User: The target is a chromo domain-containing protein from Macrosiphum euphorbiae: MSVRENDNTTTPNSETKIMEEILGVTKFDENLTFLVKWANIEEPQIILAEQLNLLYPQKVIKYYEARLRFD

The starting binder is a nanobody: QVQLVESGGGVVQPGRSLRLSCAASGSTFIILAMGWYRQAPGKQRELVASITIALGRTNYADSVKGRFTISRDNSKNTMYLQMNSLKPEDTAVYYCYAEVFTTDIPRDPDKYRYWGQGTQVTVSS

In silico complex, binder last:
Amino acid sequence: MSVRENDNTTTPNSETKIMEEILGVTKFDENLTFLVKWANIEEPQIILAEQLNLLYPQKVIKYYEARLRFD
Amino acid sequence: QVQLVESGGGVVQPGRSLRLSCAASGSTFIILAMGWYRQAPGKQRELVASITIALGRTNYADSVKGRFTISRDNSKNTMYLQMNSLKPEDTAVYYCYAEVFTTDIPRDPDKYRYWGQGTQVTVSS
């Protein structure tokens, strides 16, 4: 009998923020830089793409896909 | 909306030090870089020093390298300029500025800079 102890619905190691939305991206100081709104955090935050790509790759991919132009 | 307030200017003798402060308020989460320009009477405004917020990368005018140090508080709302070994040539009004986030293409950085009102630094005996 295995108890379904999968309480990994609780956040293990705990401080991963829940992203609500990528508000924008710009290139600054030779780096792509995102402005991100996090759930339950009132002010958006700037984060470098190299960090955001690592931590939230699917959100970043979807953000780019929504903005691709095929003209 | 970002407001910038400078402080720390004054009159000092050559060889002395001053520390300028620039306190940012308002939507400070959009600030990408901060820095200092200065303008002496009859001269063009020139960049003195800048610092990027994400990477802390600094840039200095050649005339101040080794004498001036730009830094920021861990709270990220206050930037400082430590000015050592001051010379009469450093006499100017010093302006704090901030460059802010804009959506990508196209962008015009000159439309997304905020300026303080300036603080006078006078180096004289």
């Amino acid at each position: 009998m295995s108890v379904r102890e999968n309480d990994n619905t609780t956040t293990p190691n705990s401080e991963t923020k829940i992203m609500e939305e990528i508000l924008g991206v710009t290139k600054f100081d030779e780096n792509l830089t995102f402005l991100v709104k996090w759930a339950n955090i009132e002010e958006p935050q700037i984060i470098l793409a190299e960090q955001l790509n690592l931590l939230y790759p699917q959100k970043v991919i979807k953000y780019y896909e929504a903005r691709l132009r095929f003209d | 909306q970002v407001q910038l307030v400078e402080s720390g200017g004054g009159v000092v003798q050559p060889g002395r030090s001053l520390r300028l402060s620039c306190a940012a308020s308002g939507s400070t989460f959009i600030i990408l870089a901060m820095g200092w320009y200065r303008q002496a009477p009859g001269k063009q405004r020139e960049l003195v020093a800048s610092i990027t917020i994400a990477l802390g990368r600094t840039n200095y005018a050649d005339s101040v390298k080794g004498r001036f140090t730009i830094s920021r508080d861990n709270s990220k709302n206050t930037m400082y300029l430590q000015m050592n070994s001051l010379k009469p040539e450093d006499t100017a009004v010093y302006y704090c500025y901030a460059e802010v986030f804009t959506t990508d293409i196209p962008r015009d950085p000159d439309k997304y800079r905020y300026w303080g009102q300036g603080t006078q630094v006078t180096v004289s005996s």

Where do they meet?

Advisor: Mainly along the target's strands, around Leu23 to Phe28, Thr33 to Leu35 and Gln45 to Leu48, and adjoining loops. With sequential numbering, the binder's CDR1 sets Phe29 against target Glu43 and Pro44, and Leu32 and Ala33 against target Phe28. CDR2 reaches target Asp29 and Leu48, while Phe101 of CDR3 lies across the strands. All structures and outcomes here are computed predictions, not measurements.

User: What does L55V/T102N do?

Advisor: It is predicted to be very harmful, leaving no reliable pose. Binder Leu55 rests on target Leu48, and Thr102 grazes target Val25 and Thr26. Valine may be too short to reach, but either substitution could be responsible.

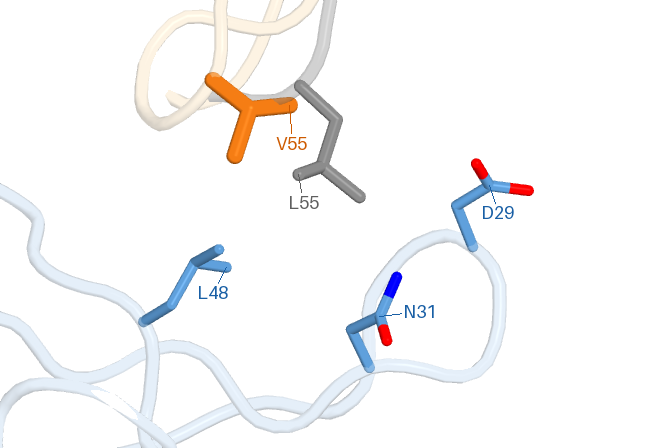
L55V near target Asp29, Asn31 and Leu48, with the old side chain gray, the new one orange and target residues blue. Here and below, any dashes link polar atoms that lie close in one sampled model; only those that persist from model to model count as bonds in the text.

User: And R57H/T102S?

Advisor: The modelled interface improves, making this the best design so far. In CDR2, Arg57's salt bridge to target Asp29 gives way to a hydrogen bond and packing from histidine. In CDR3, Ser102 gains a backbone hydrogen bond with target Thr26. Either could account for the gain.

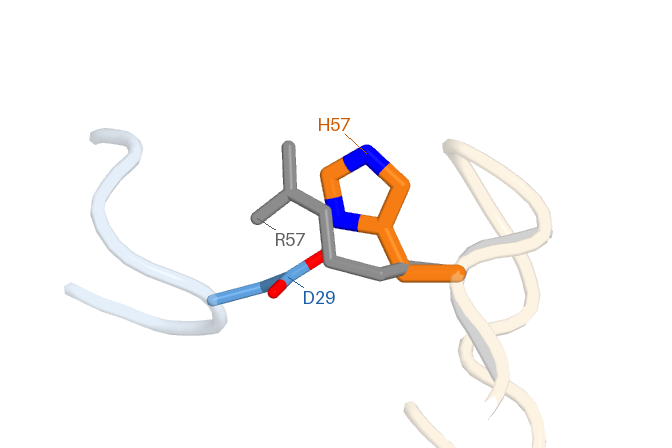
R57H beside target Asp29.

User: What about A54S/S102P?

Advisor: The modelled interface deteriorates sharply, and no convincing pose remains. Serine puts a hydroxyl where binder Ala54 meets the hydrophobic target Leu48. Proline restricts the backbone and lacks an amide hydrogen, which may disrupt Ser102's bond with target Thr26.

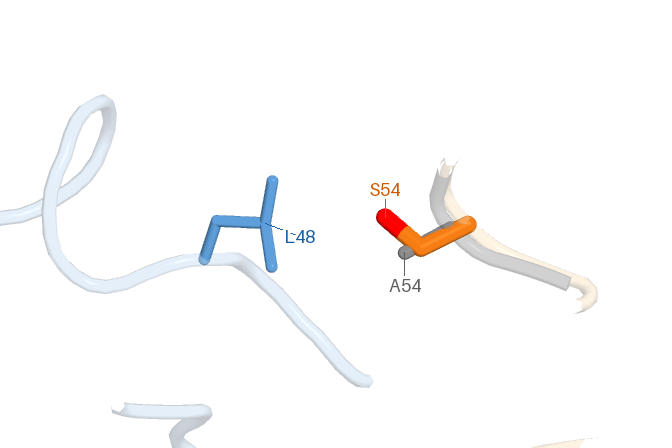
A54S laid onto the earlier pose, with target Leu48.

User: How does F29T fare?

Advisor: This substitution is predicted to be highly harmful. Binder Phe29 lies against target Glu43 and Pro44, and with threonine the complex has no dependable pose. Losing the ring's broad surface is a plausible cause.

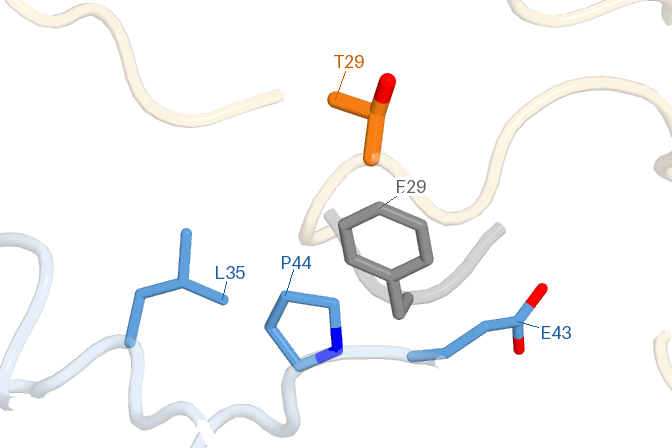
F29T laid onto the earlier pose, with target Leu35, Glu43 and Pro44.

User: And I31P/L55I?

Advisor: The modelled interface deteriorates badly, with no trustworthy placement. Binder Ile31 only brushes target Ile46, but proline could distort CDR1. Isoleucine branches closer to the backbone than Leu55 does and may fit target Leu48 poorly.

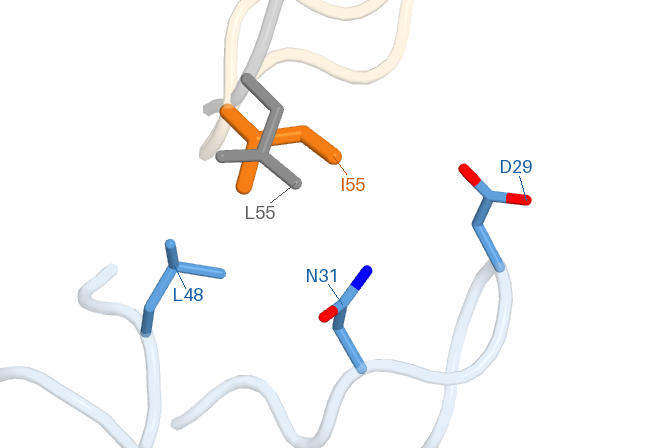
L55I near target Asp29, Asn31 and Leu48.

User: What happens with I30L/L32P?

Advisor: The pair is predicted to be very harmful, and the pose becomes uncertain. Binder Ile30 hardly meets target Ile46, whereas Leu32 nestles against target Phe28 and Ile46. Proline there is the likelier culprit, though the two are not separated.

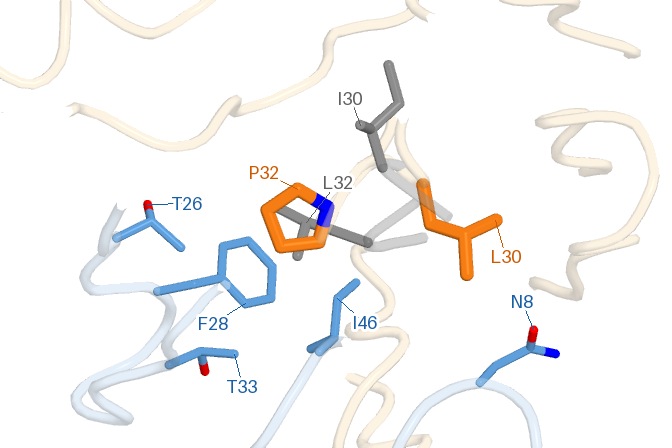
I30L/L32P with target Thr26, Phe28, Thr33 and Ile46.

User: What about F29T/I30R?

Advisor: This mutant is predicted to be helpful and becomes the best design so far. Thr29 hydrogen-bonds to the backbone of target Pro44, lies against Gln45 and pairs backbone to backbone with Ile46. Arg30 rests on target Leu35, presumably using its long aliphatic stem. Binder Leu32 adds target Thr33, and binder Asp110 and Lys111 hydrogen-bond to target Thr26, while Ser102 loses its bond there.

Since F29T alone is harmful in the same background, Arg30 is what makes threonine workable, perhaps by settling CDR1 against the strand. Its effect without Thr29 is unknown.

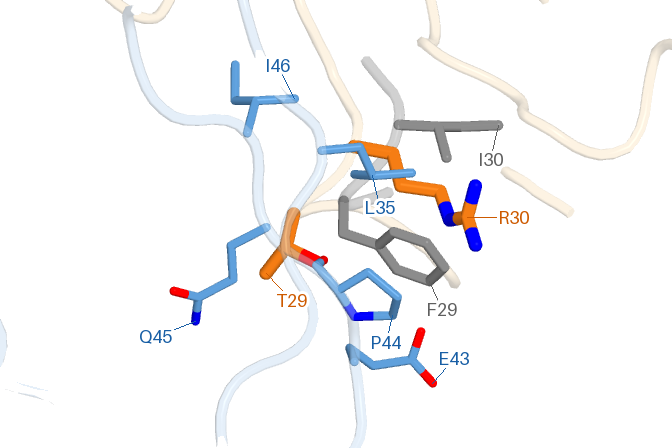
F29T/I30R with target Leu35, Glu43, Pro44, Gln45 and Ile46.

User: And F101L?

Advisor: The modelled interface deteriorates severely, leaving no credible pose. Binder Phe101 covers target Gly24, Val25, Thr26, Phe34, Leu35 and Ile46. Leucine is also hydrophobic, but probably cannot span that patch as a flat ring does.

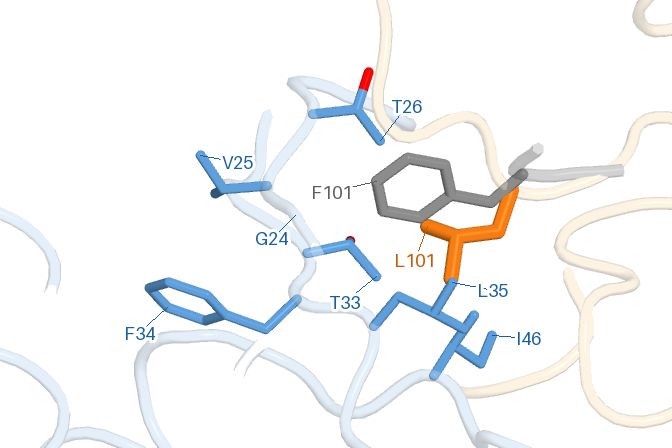
F101L laid onto the earlier pose, with target Gly24 to Thr26, Thr33 to Leu35 and Ile46.

User: What does I105S do?

Advisor: It is predicted to be helpful, and is carried forward in the best design so far. Neither isoleucine nor serine at this CDR3 position touches the target consistently, so contacts do not explain the gain. A small polar residue may simply suit the loop.

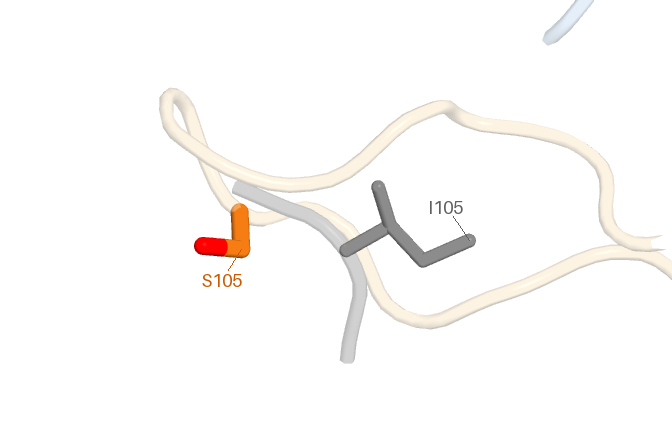
I105S, with the old binder laid onto the new pose and no target residue close enough to draw.

User: How about H57S?

Advisor: The modelled interface deteriorates. Serine seems too short to keep His57's hydrogen bond and packing with target Asp29. The pose shifts: binder Thr52 loses its bond to that aspartate, and binder Lys111 its bond to target Thr26 and packing on Phe28. Binder Thr29 picks up target Glu43, without making up the loss.

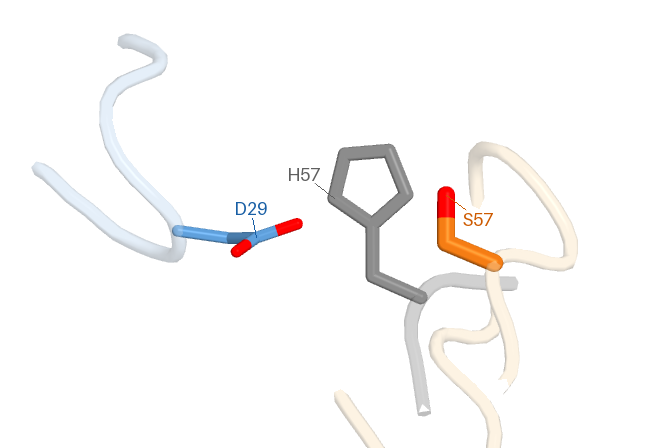
H57S beside target Asp29.

User: And S27N/D104E?

Advisor: These substitutions are predicted to be harmful. Binder position 27 skims target Glu43 either way. Asp104 sits against target Leu23 and Gly24, but Glu104 makes no lasting contact, and binder Phe101 loses target Phe34. The longer acid may unsettle CDR3, though S27N could contribute.

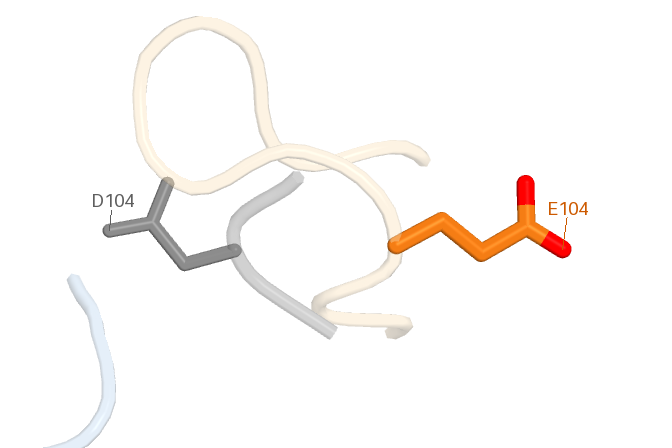
D104E, with the old binder laid onto the new pose and no target residue close enough to draw.

User: What about T52I/A54N?

Advisor: The modelled interface deteriorates greatly, with no settled pose. Binder Thr52 touches target Phe28 and hydrogen-bonds to Asp29, a bond isoleucine's side chain cannot make. Asparagine also brings a larger, polar group to where Ala54 meets target Leu48. Either could be damaging.

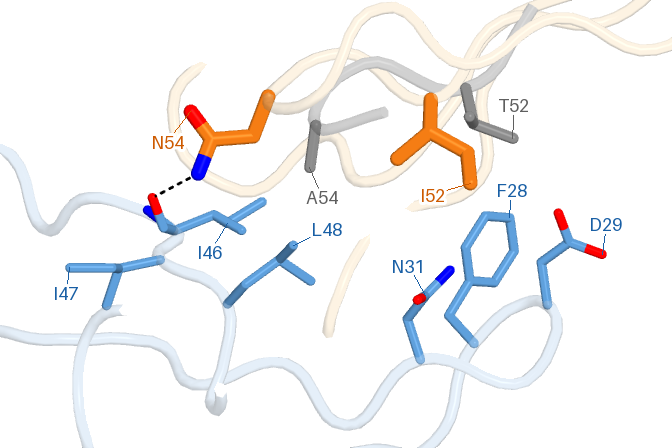
T52I/A54N with target Phe28, Asp29, Asn31 and Leu48.

User: How does R30N/A33M fare?

Advisor: It is predicted to be strongly harmful. Asn30 only grazes target Leu35, Pro44 and Ile46, losing arginine's firmer seat on Leu35. Met33 still meets target Phe28, but the pose shifts, parting binder Glu99 from that ring and breaking Lys111's bond to target Thr26. Lost reach at 30 or added bulk at 33 could explain it.

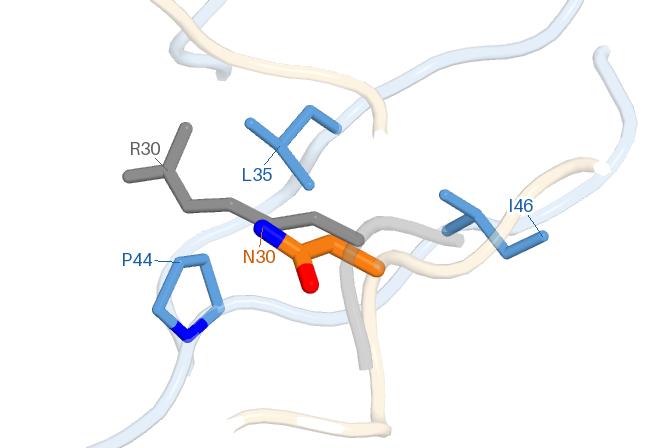
R30N with target Leu35, Pro44 and Ile46.

User: And A33G/D110L?

Advisor: The mutant is predicted to be harmless but no better, so it is not kept. Gly33 retains only a light touch on target Phe28, and Leu110 gives up Asp110's bond to target Thr26. Binder Lys111 also loses its Thr26 bond and Phe28 packing. These contacts appear dispensable here, so Lys111's losses alone are a weak explanation for other setbacks.

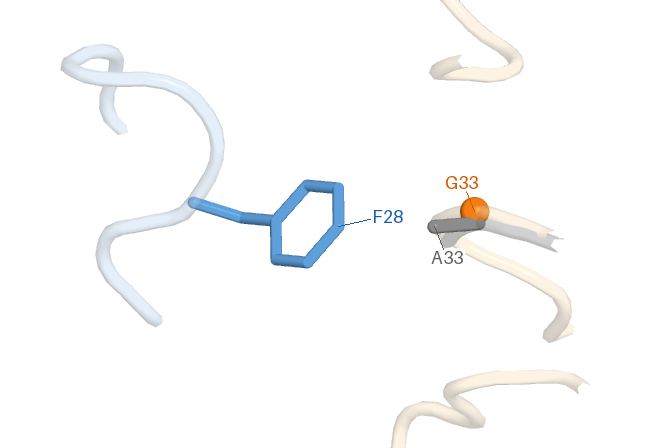
A33G beside target Phe28.

User: What does R30F/L55M do?

Advisor: The modelled interface deteriorates markedly. Yet Phe30 keeps target Leu35 and adds Pro44, and Met55 still lies on target Leu48. Binder Lys111 loses its Thr26 bond and Phe28 packing on the target, but the contacts do not account for so large a drop.

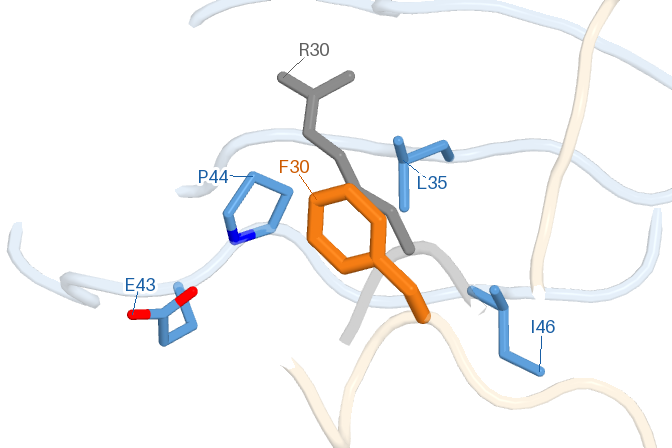
R30F with target Leu35, Glu43, Pro44 and Ile46.

User: What about L32M?

Advisor: This substitution is predicted to be harmful. Methionine keeps target Phe28 and Ile46 but loses Thr33, and binder Lys111 no longer bonds to target Thr26. Leucine's branched shape probably fills this spot better than a flexible, unbranched chain.

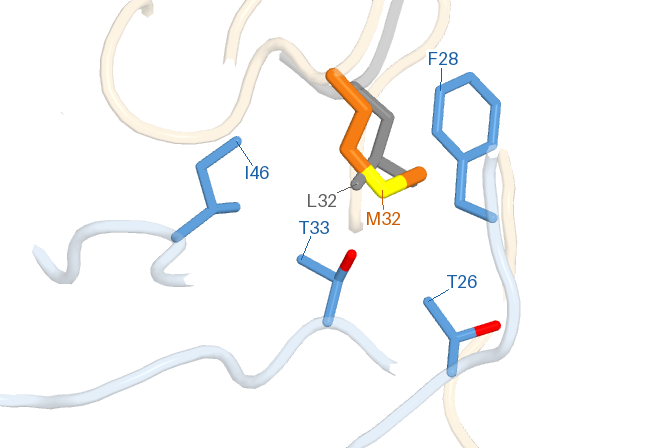
L32M with target Thr26, Phe28, Thr33 and Ile46.

User: And R30K/L32Q?

Advisor: The modelled interface deteriorates steeply. Lys30 preserves the charge and the contact with target Leu35. Gln32 loses target Thr33 and places a polar amide against Phe28 and Ile46, a likely cost, though lysine may share the blame. Binder Ser102 regains its bond to target Thr26, while Lys111 loses its own, and both Glu99 and Lys111 leave target Phe28.

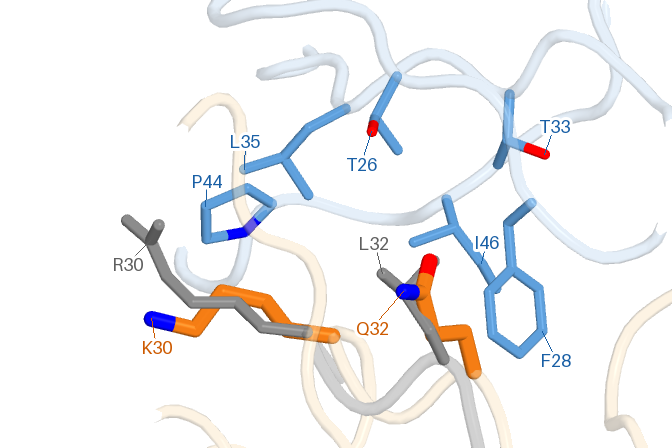
R30K/L32Q with target Phe28, Thr33, Leu35 and Ile46.

User: How about R30S/L32F?

Advisor: It is predicted to be very harmful, with no reliable pose. Serine probably cannot reach target Leu35 as Arg30 does, and phenylalanine may crowd the space Leu32 fills among target Phe28, Thr33 and Ile46.

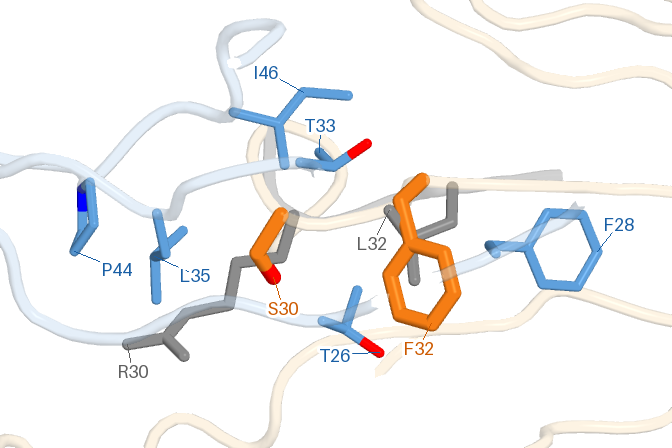
R30S/L32F with target Phe28, Thr33, Leu35 and Ile46.

User: Which design is best overall?

Advisor: The one carrying F29T/I30R/R57H/T102S/I105S. It is predicted to be far better than the start, although its modelled interface is only moderately certain.

Its sequence is: QVQLVESGGGVVQPGRSLRLSCAASGSTTRILAMGWYRQAPGKQRELVASITIALGHTNYADSVKGRFTISRDNSKNTMYLQMNSLKPEDTAVYYCYAEVFSTDSPRDPDKYRYWGQGTQVTVSS

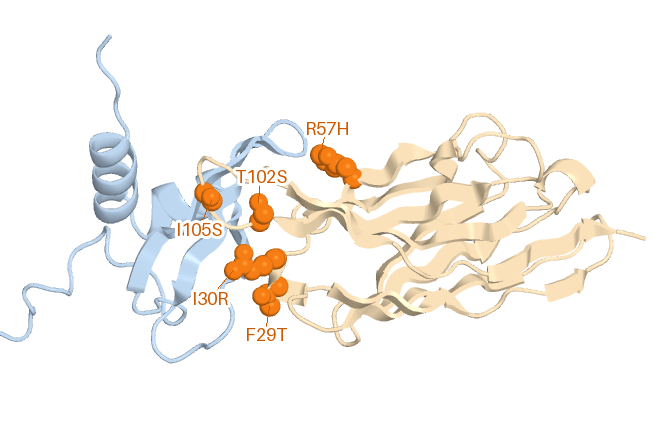
The final complex, with the target pale blue, the binder pale orange and side chains that differ from the start as orange spheres.

User: What does this target want from a binder?

Advisor: The predictions favor closely fitted hydrophobic side chains on its strands: an aromatic ring at binder position 101 over target Gly24 to Thr26, Phe34, Leu35 and Ile46, and leucine at 32 among target Phe28, Thr33 and Ile46. In CDR1 they favor Thr29 and Arg30 together, with threonine bonding to the target's backbone and arginine reaching Leu35. Target Asp29 suits hydrogen-bonding partners long enough to meet it, as binder Thr52 and His57 are.

Binder Ala54 and Leu55 on target Leu48, and Asp104 by target Leu23 and Gly24, seem worth keeping, although they change only in paired substitutions. Serine is preferred to isoleucine at 105, while the methyl of Ala33 and the acid of Asp110 look expendable together.

The predictions argue against leucine at 101, serine at 57 and Thr29 without its arginine partner. Every mutant that introduces proline or replaces Leu32, Leu55 or Arg30 also fares worse, even with similar side chains, so matching hydrophobicity or charge is no guarantee of fit.